# Designing a nanobody against a Tox-URI2 domain protein

The target is a Tox-URI2 domain-containing protein from Saprospirales.

Target sequence: MKDHGNSNRNKKPHHLYEIRDSLDDDVFKYGISHGPVDKDGYSNRMRIQVDFLNLGVKWLRFFGRIILFDIPGRKEAKRIEREHIRKHREAHGHNPRGNIKD

Starting nanobody (numbered sequentially, like the target, with no antibody scheme): QVQLVESGGGSVQAGGSLRLSCAASGSTSSIYAMGWFRQAPGKEREGVAALFTDDDDTYYANSVKGRFTVSLDNAKNTVYLQMNSLKPEDTALYYCAALLKSRGPVTFSSGKAYWGQGTQVTVSA

In silico complex, binder last:
Amino acid sequence: MKDHGNSNRNKKPHHLYEIRDSLDDDVFKYGISHGPVDKDGYSNRMRIQVDFLNLGVKWLRFFGRIILFDIPGRKEAKRIEREHIRKHREAHGHNPRGNIKD
Amino acid sequence: QVQLVESGGGSVQAGGSLRLSCAASGSTSSIYAMGWFRQAPGKEREGVAALFTDDDDTYYANSVKGRFTVSLDNAKNTVYLQMNSLKPEDTALYYCAALLKSRGPVTFSSGKAYWGQGTQVTVSA
Repeated sequence: MKDHGNSNRNKKPHHLYEIRDSLDDDVFKYGISHGPVDKDGYSNRMRIQVDFLNLGVKWLRFFGRIILFDIPGRKEAKRIEREHIRKHREAHGHNPRGNIKD
Repeated sequence: QVQLVESGGGSVQAGGSLRLSCAASGSTSSIYAMGWFRQAPGKEREGVAALFTDDDDTYYANSVKGRFTVSLDNAKNTVYLQMNSLKPEDTALYYCAALLKSRGPVTFSSGKAYWGQGTQVTVSA
């Protein structure tokens, strides 16, 4: 299996994305990634996660959206991701369903 | 070109535990997601647990959250599903699947994934 720079020492620009569940119009999962964003608005990590989720339900139920671009380094990106998860938990009484870890 | 071989299925009483294994071979460095799916007779296949190899994020279906744990042994290219507090409704054929980096639009096609042959889990009341 492959590790694509998931260390807090990674200084490349990151983006924060969400995966949304179209059935309940809510955030399923927040995530961060680095590397190029394709013309359709997906990076590799986003695309793989969305494809895997949709595979499990056999239709295009889940979709991804980038919320923030050009976050400096993984450490800052993780901090912002945790803040979004926290705000979701405060609003809903639980984390997003796809964010078991902070 | 990835091959997946599941093992660890069997019969167990309700409340029991089983550990499933999925050994990957071939182009394993290209795997970005692995996970477990299950299908009971007469039902649609459903996702059970997923692990994304490049960030160690995990996902669980609500029906198994807190009871099942997915994990990865990178050295062995093996994904495990630890199933605790098993219930009769967990009875199903369990499949391992892997996704590699792919091009093209987002999809739900099973043809994008590599699949194991499945391992049966049967939970008696």

Every structure and outcome here is a computed prediction about the interface, and none was measured in a laboratory.

## Y59S/S102P

Binder Y59 in CDR2 rests against target F28 and L53, while S102 in CDR3 grazes target R47 and D51. Should Y59S/S102P go into affinity maturation?

No, predicted binding falls sharply, and the candidate cannot be placed reliably on the target. Losing the aromatic ring or constraining the loop with proline could be responsible.

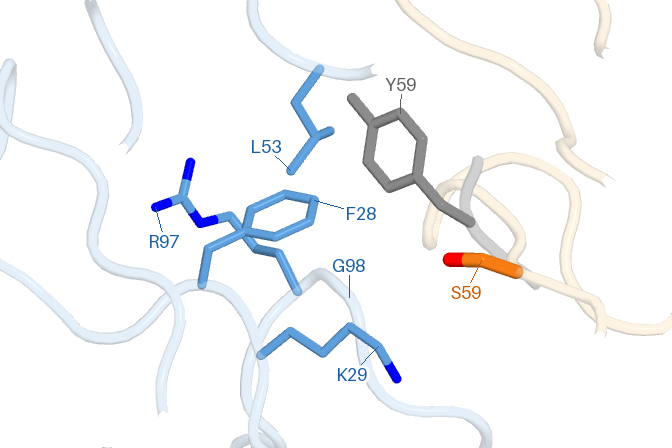
Y59S near target F28, K29 and L53, with the old side chain gray, the new one orange and target residues blue. Here and below, any dashes link polar atoms that lie close in one sampled model; the text follows the consensus of the predictions, so the two can differ.

## A113P

Binder A113 in CDR3 brushes target L55. Could A113P give a tighter hold?

No, the modelled hold is looser, with no dependable pose. With so little contact to lose, proline's restriction of the backbone is the likelier cause.

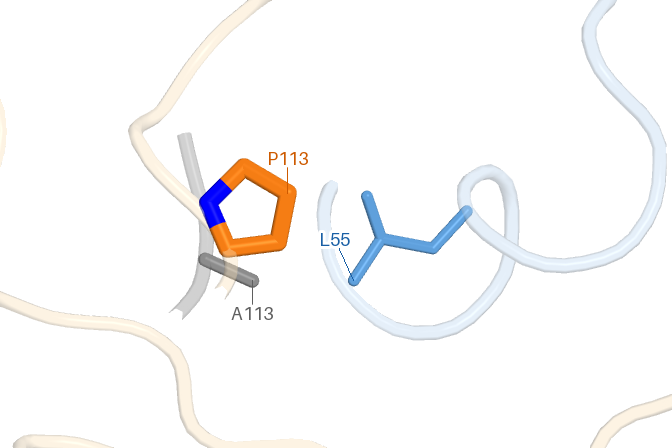
A113P beside target L55.

## F52W/K101E

Binder F52 in CDR2 lies against target Q49 and F52, and K101 in CDR3 against target N44. How does F52W/K101E compare with the starting design?

It is predicted to bind better and becomes the current lead. W52 keeps the old contacts and reaches target L53, while E101 only skims target N44 and I48. The larger ring plausibly covers more of this hydrophobic helix face, though the changes are not separated.

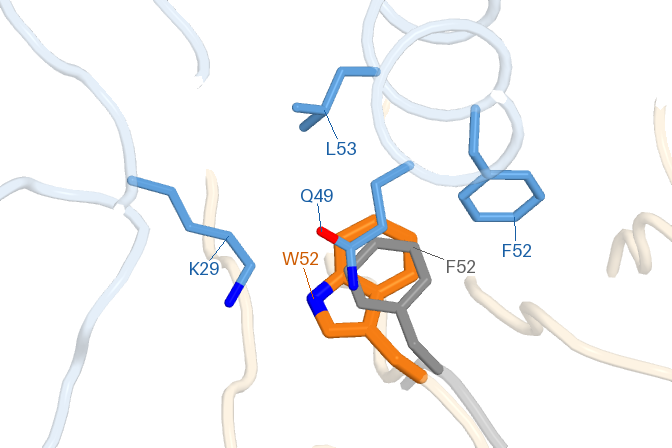
F52W among target K29, Q49, F52 and L53.

## L99M

Binder L99 in CDR3 nestles against target I48, D51 and F52. What is the binding outcome of L99M?

The prediction is an improvement, so M99 joins the current lead. It touches the same residues, and binder D57 gains a hydrogen bond to the backbone of target I100. The contacts offer no clear explanation, but flexible, unbranched methionine may fit the helix more comfortably.

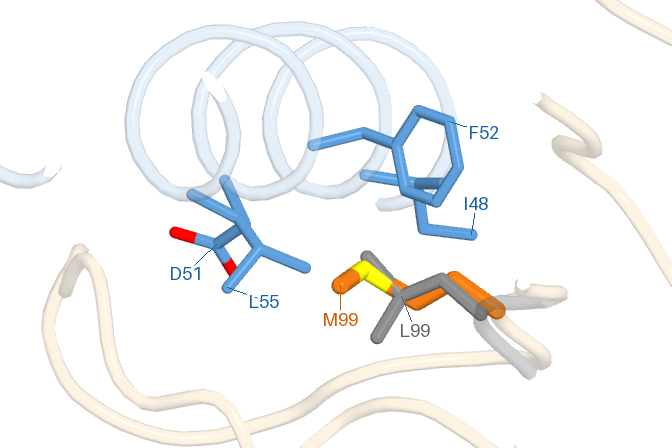
L99M with target I48, D51, F52 and L55.

## W52A/D55K

In CDR2, binder W52 covers target Q49, F52 and L53, and D55 forms salt bridges with target K29 and R45. Suppose we introduce W52A/D55K: what happens to binding?

Predicted binding drops steeply, and the pose shifts. A52 merely grazes target I48, and K55 finds no stable partner. Removing the ring and placing a positive charge near positive residues are both plausible causes.

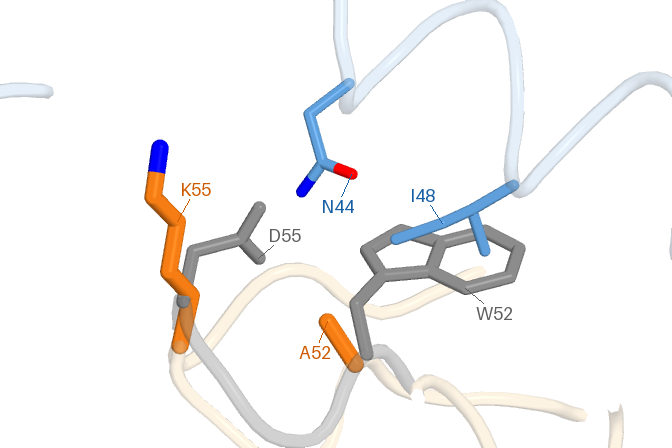
W52A/D55K near target N44 and I48, with the old binder laid onto the new pose.

## V106E

Binder V106 in CDR3 sits against target Y42 and V50. How does V106E affect the bound state?

The modelled complex is strongly destabilised. E106 makes no lasting contact, and binder framework residues E44 and G47 lose their contacts with target K58 and G56. This nonpolar patch probably cannot repay the cost of stripping water from a carboxylate.

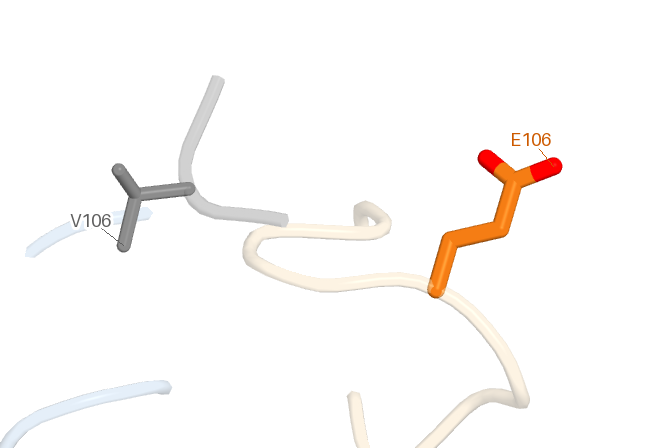
V106E, with the old binder laid onto the new pose and no target residue close enough to draw.

## G35K/G104D

Binder G35 in CDR1 lightly touches target F52, and the backbone of G104 in CDR3 hydrogen-bonds to target R47. Is G35K/G104D worth taking into affinity maturation?

No, it is expected to undermine binding severely, and no trustworthy pose emerges. Lysine may crowd target F52, or aspartate may distort CDR3.

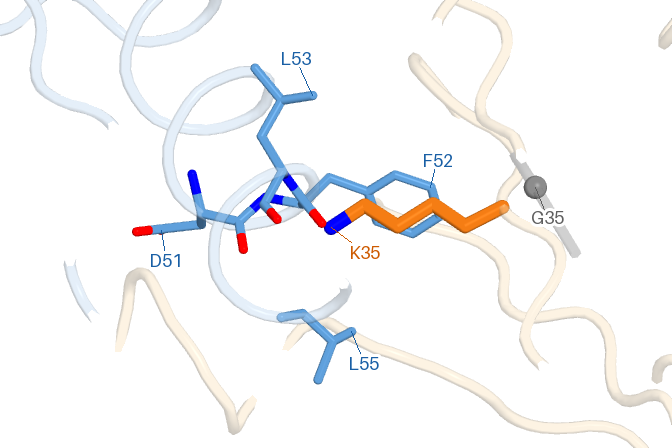
G35K near target D51, F52, L53 and L55, with the candidate laid onto the earlier design's pose.

## W52F/M99L

Binder W52 and M99 both meet target F52 and its helix neighbours. Could restoring the original residues with W52F/M99L tighten the hold?

No, the predicted hold is much looser. L99 retains methionine's partners, but binder F52 no longer reaches target L53. E101 is still present, so the earlier gains appear to depend on W52 and M99 as a pair more than on that glutamate alone.

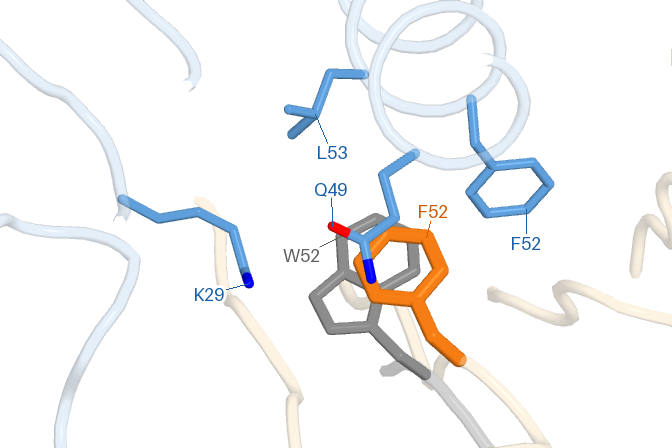
W52F among target K29, Q49, F52 and L53.

## T58I

Binder T58 in CDR2 skims target R97, G98 and I100. How does T58I measure up to the current lead?

Predicted binding is comparable, and the change is not kept. I58 only brushes target G98 and I100, probably too lightly for added hydrophobicity to pay. Binder D55 trades its salt bridge with target R45 for a hydrogen bond to Q49.

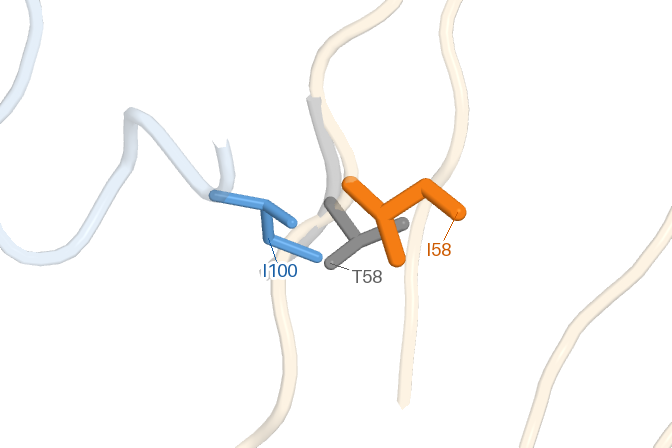
T58I beside target I100.

## T58H/Y59H

Binder T58 lies at the edge of the target's C-terminal loop, and Y59 leans on target F28 and L53. What comes of T58H/Y59H?

No meaningful shift is predicted, so the current lead stays. H59 preserves tyrosine's contacts, as another aromatic ring might. H58 hydrogen-bonds to target D102 and the I100 backbone, but binder D57 loses its own bond to I100, perhaps cancelling the gain.

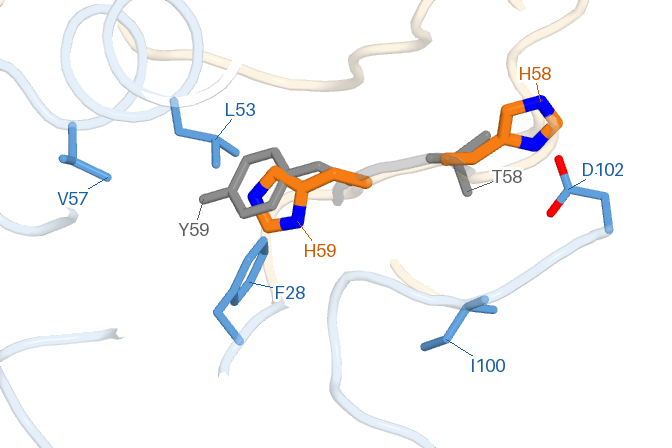
T58H/Y59H with target F28, L53, I100 and D102.

## A50D/E101D

Binder A50 in CDR2 contacts target F52, and E101 contacts target N44. If we make A50D/E101D, what happens to binding?

Binding is predicted to decrease. D50 still lies against target F52, and the shorter D101 only grazes target N44 and I48. A carboxylate pressed onto a hydrophobic ring is the likelier culprit, although neither change is tried alone.

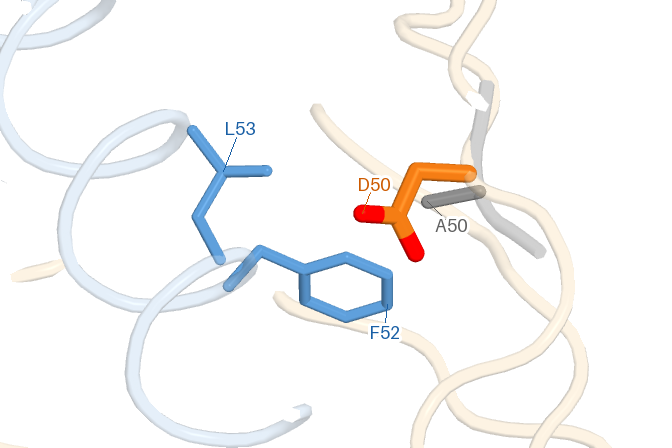
A50D next to target F52 and L53.

## Y59F/K112R

Binder Y59 touches target F28 and L53, while K112 in CDR3 forms a salt bridge with target D51. What does Y59F/K112R do to the bound state?

It greatly destabilises the predicted complex. F59 keeps target F28 but loses L53, and R112 has no persistent partner. Both changes look conservative, yet the hydroxyl, lysine's particular geometry or both may matter.

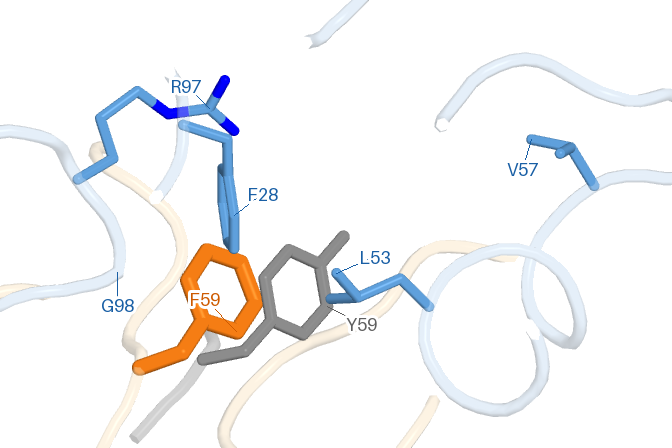
Y59F near target F28, L53, V57, R97 and G98.

## G35D/R103S

Binder G35 just reaches target F52, and R103 in CDR3 just reaches target R47. Does G35D/R103S belong in affinity maturation?

No, computed binding is far weaker. D35 presses on target F52, binder A33 loses that ring, and S103 makes no steady contact. As with G35K, a larger, charged residue here may be the problem, though both come with a second change.

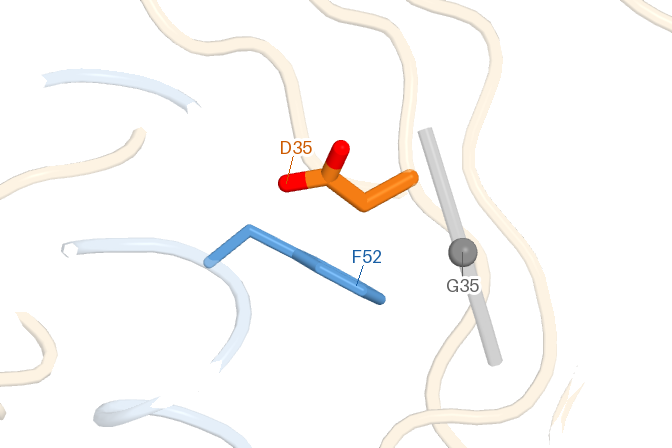
G35D against target F52.

## G104N

Binder G104 holds target R47 through a backbone hydrogen bond. Might G104N strengthen the grip?

No, the modelled grip weakens. N104 loses that bond and finds no lasting replacement. Glycine may permit a loop shape that other residues resist, which would also fit the result with G104D.

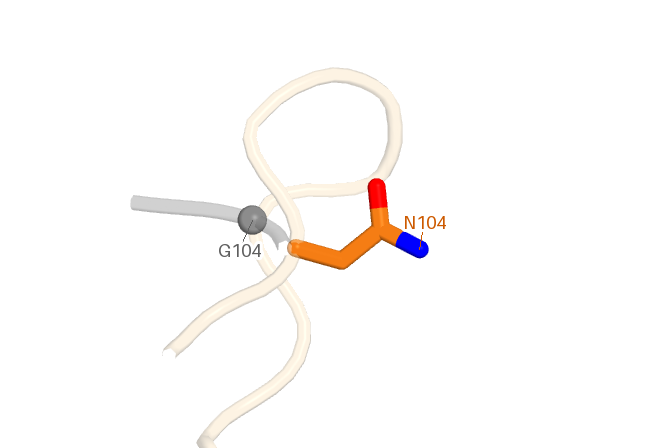
G104N, with no target residue close enough to draw.

## D54L/S109H

Binder D54 in CDR2 makes a salt bridge with target R45 and a backbone hydrogen bond to target N6. S109 in CDR3 brushes target L55. How does D54L/S109H compare with the current lead?

It is expected to bind much worse. L54 still touches target R45 and N6 but cannot form the salt bridge, and H109 remains a glancing contact. The uncompensated loss of charge could explain this, as could the added bulk at either site.

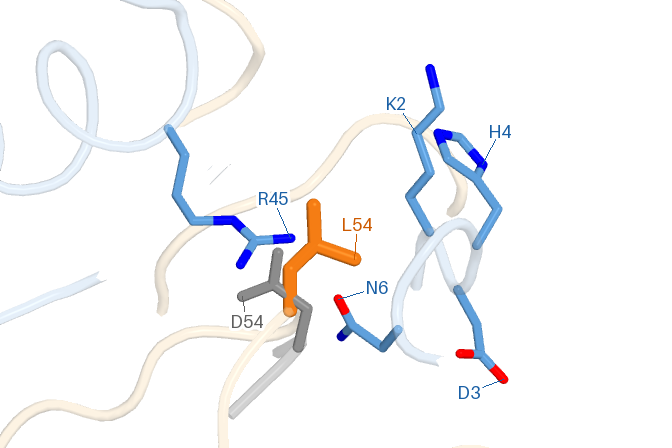
D54L near target K2, H4, N6 and R45.

## Y32E/D54G

Binder Y32 in CDR1 rests on target I48, while D54 pairs with target R45. What is the outcome of Y32E/D54G?

Predicted binding improves, and this candidate becomes the current lead. E32 keeps the I48 contact and forms a salt bridge with target R45, which G54 now only skims. The backbones of binder T53 and S102 gain hydrogen bonds to target R45 and N44, respectively. Unlike D54L/S109H, this pair supplies a replacement acid, which may explain the difference, although neither change is isolated.

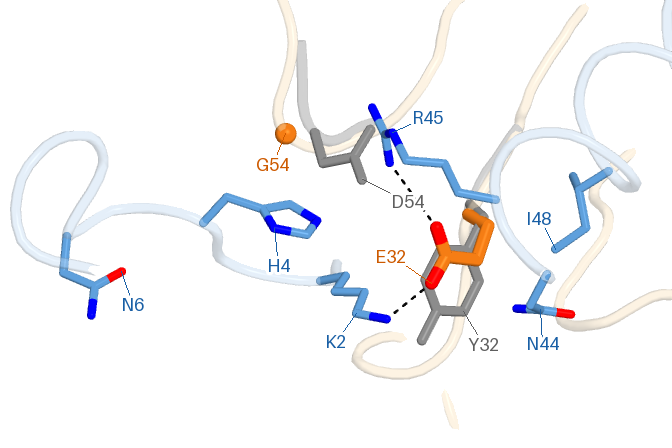
Y32E/D54G near target N6, N44, R45 and I48.

## What the target wants from a binder

The best design carries Y32E/F52W/D54G/L99M/K101E. It is predicted to bind far better than the start, with a confidently modelled interface.

Final sequence: QVQLVESGGGSVQAGGSLRLSCAASGSTSSIEAMGWFRQAPGKEREGVAALWTGDDDTYYANSVKGRFTVSLDNAKNTVYLQMNSLKPEDTALYYCAAMLESRGPVTFSSGKAYWGQGTQVTVSA

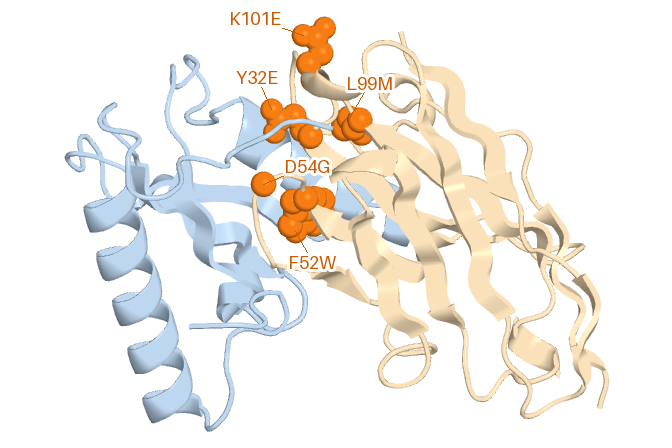
The final complex, with the target pale blue, the binder pale orange and the changed side chains as orange spheres.

The predictions favor hydrophobic coverage of the target helix around I48, F52, L53 and L55. Binder W52 and M99 suit this face, with small, uncharged A33, G35 and A50 beside target F52. Binder V106 serves the nonpolar patch at target Y42 and V50, and position 59 seems to suit an aromatic ring with a polar group. Binder F37, F108 and W115 also line the interface but are never varied.

Around this core, the predictions favor complementary charges: acidic binder residues 32, 55 and 57 facing target R45 and K29, and binder K112 facing target D51. The acid at binder position 54 appears dispensable when E32 is present. Glycine is preferred at 104, while 58 tolerates variety without a predicted gain.

They disfavor charges on the hydrophobic patches, proline at the tested CDR3 sites, and candidates that remove a salt bridge by substitution without supplying another. Only L99M, T58I, V106E, G104N and A113P are tried singly, so the lessons at other positions are less certain.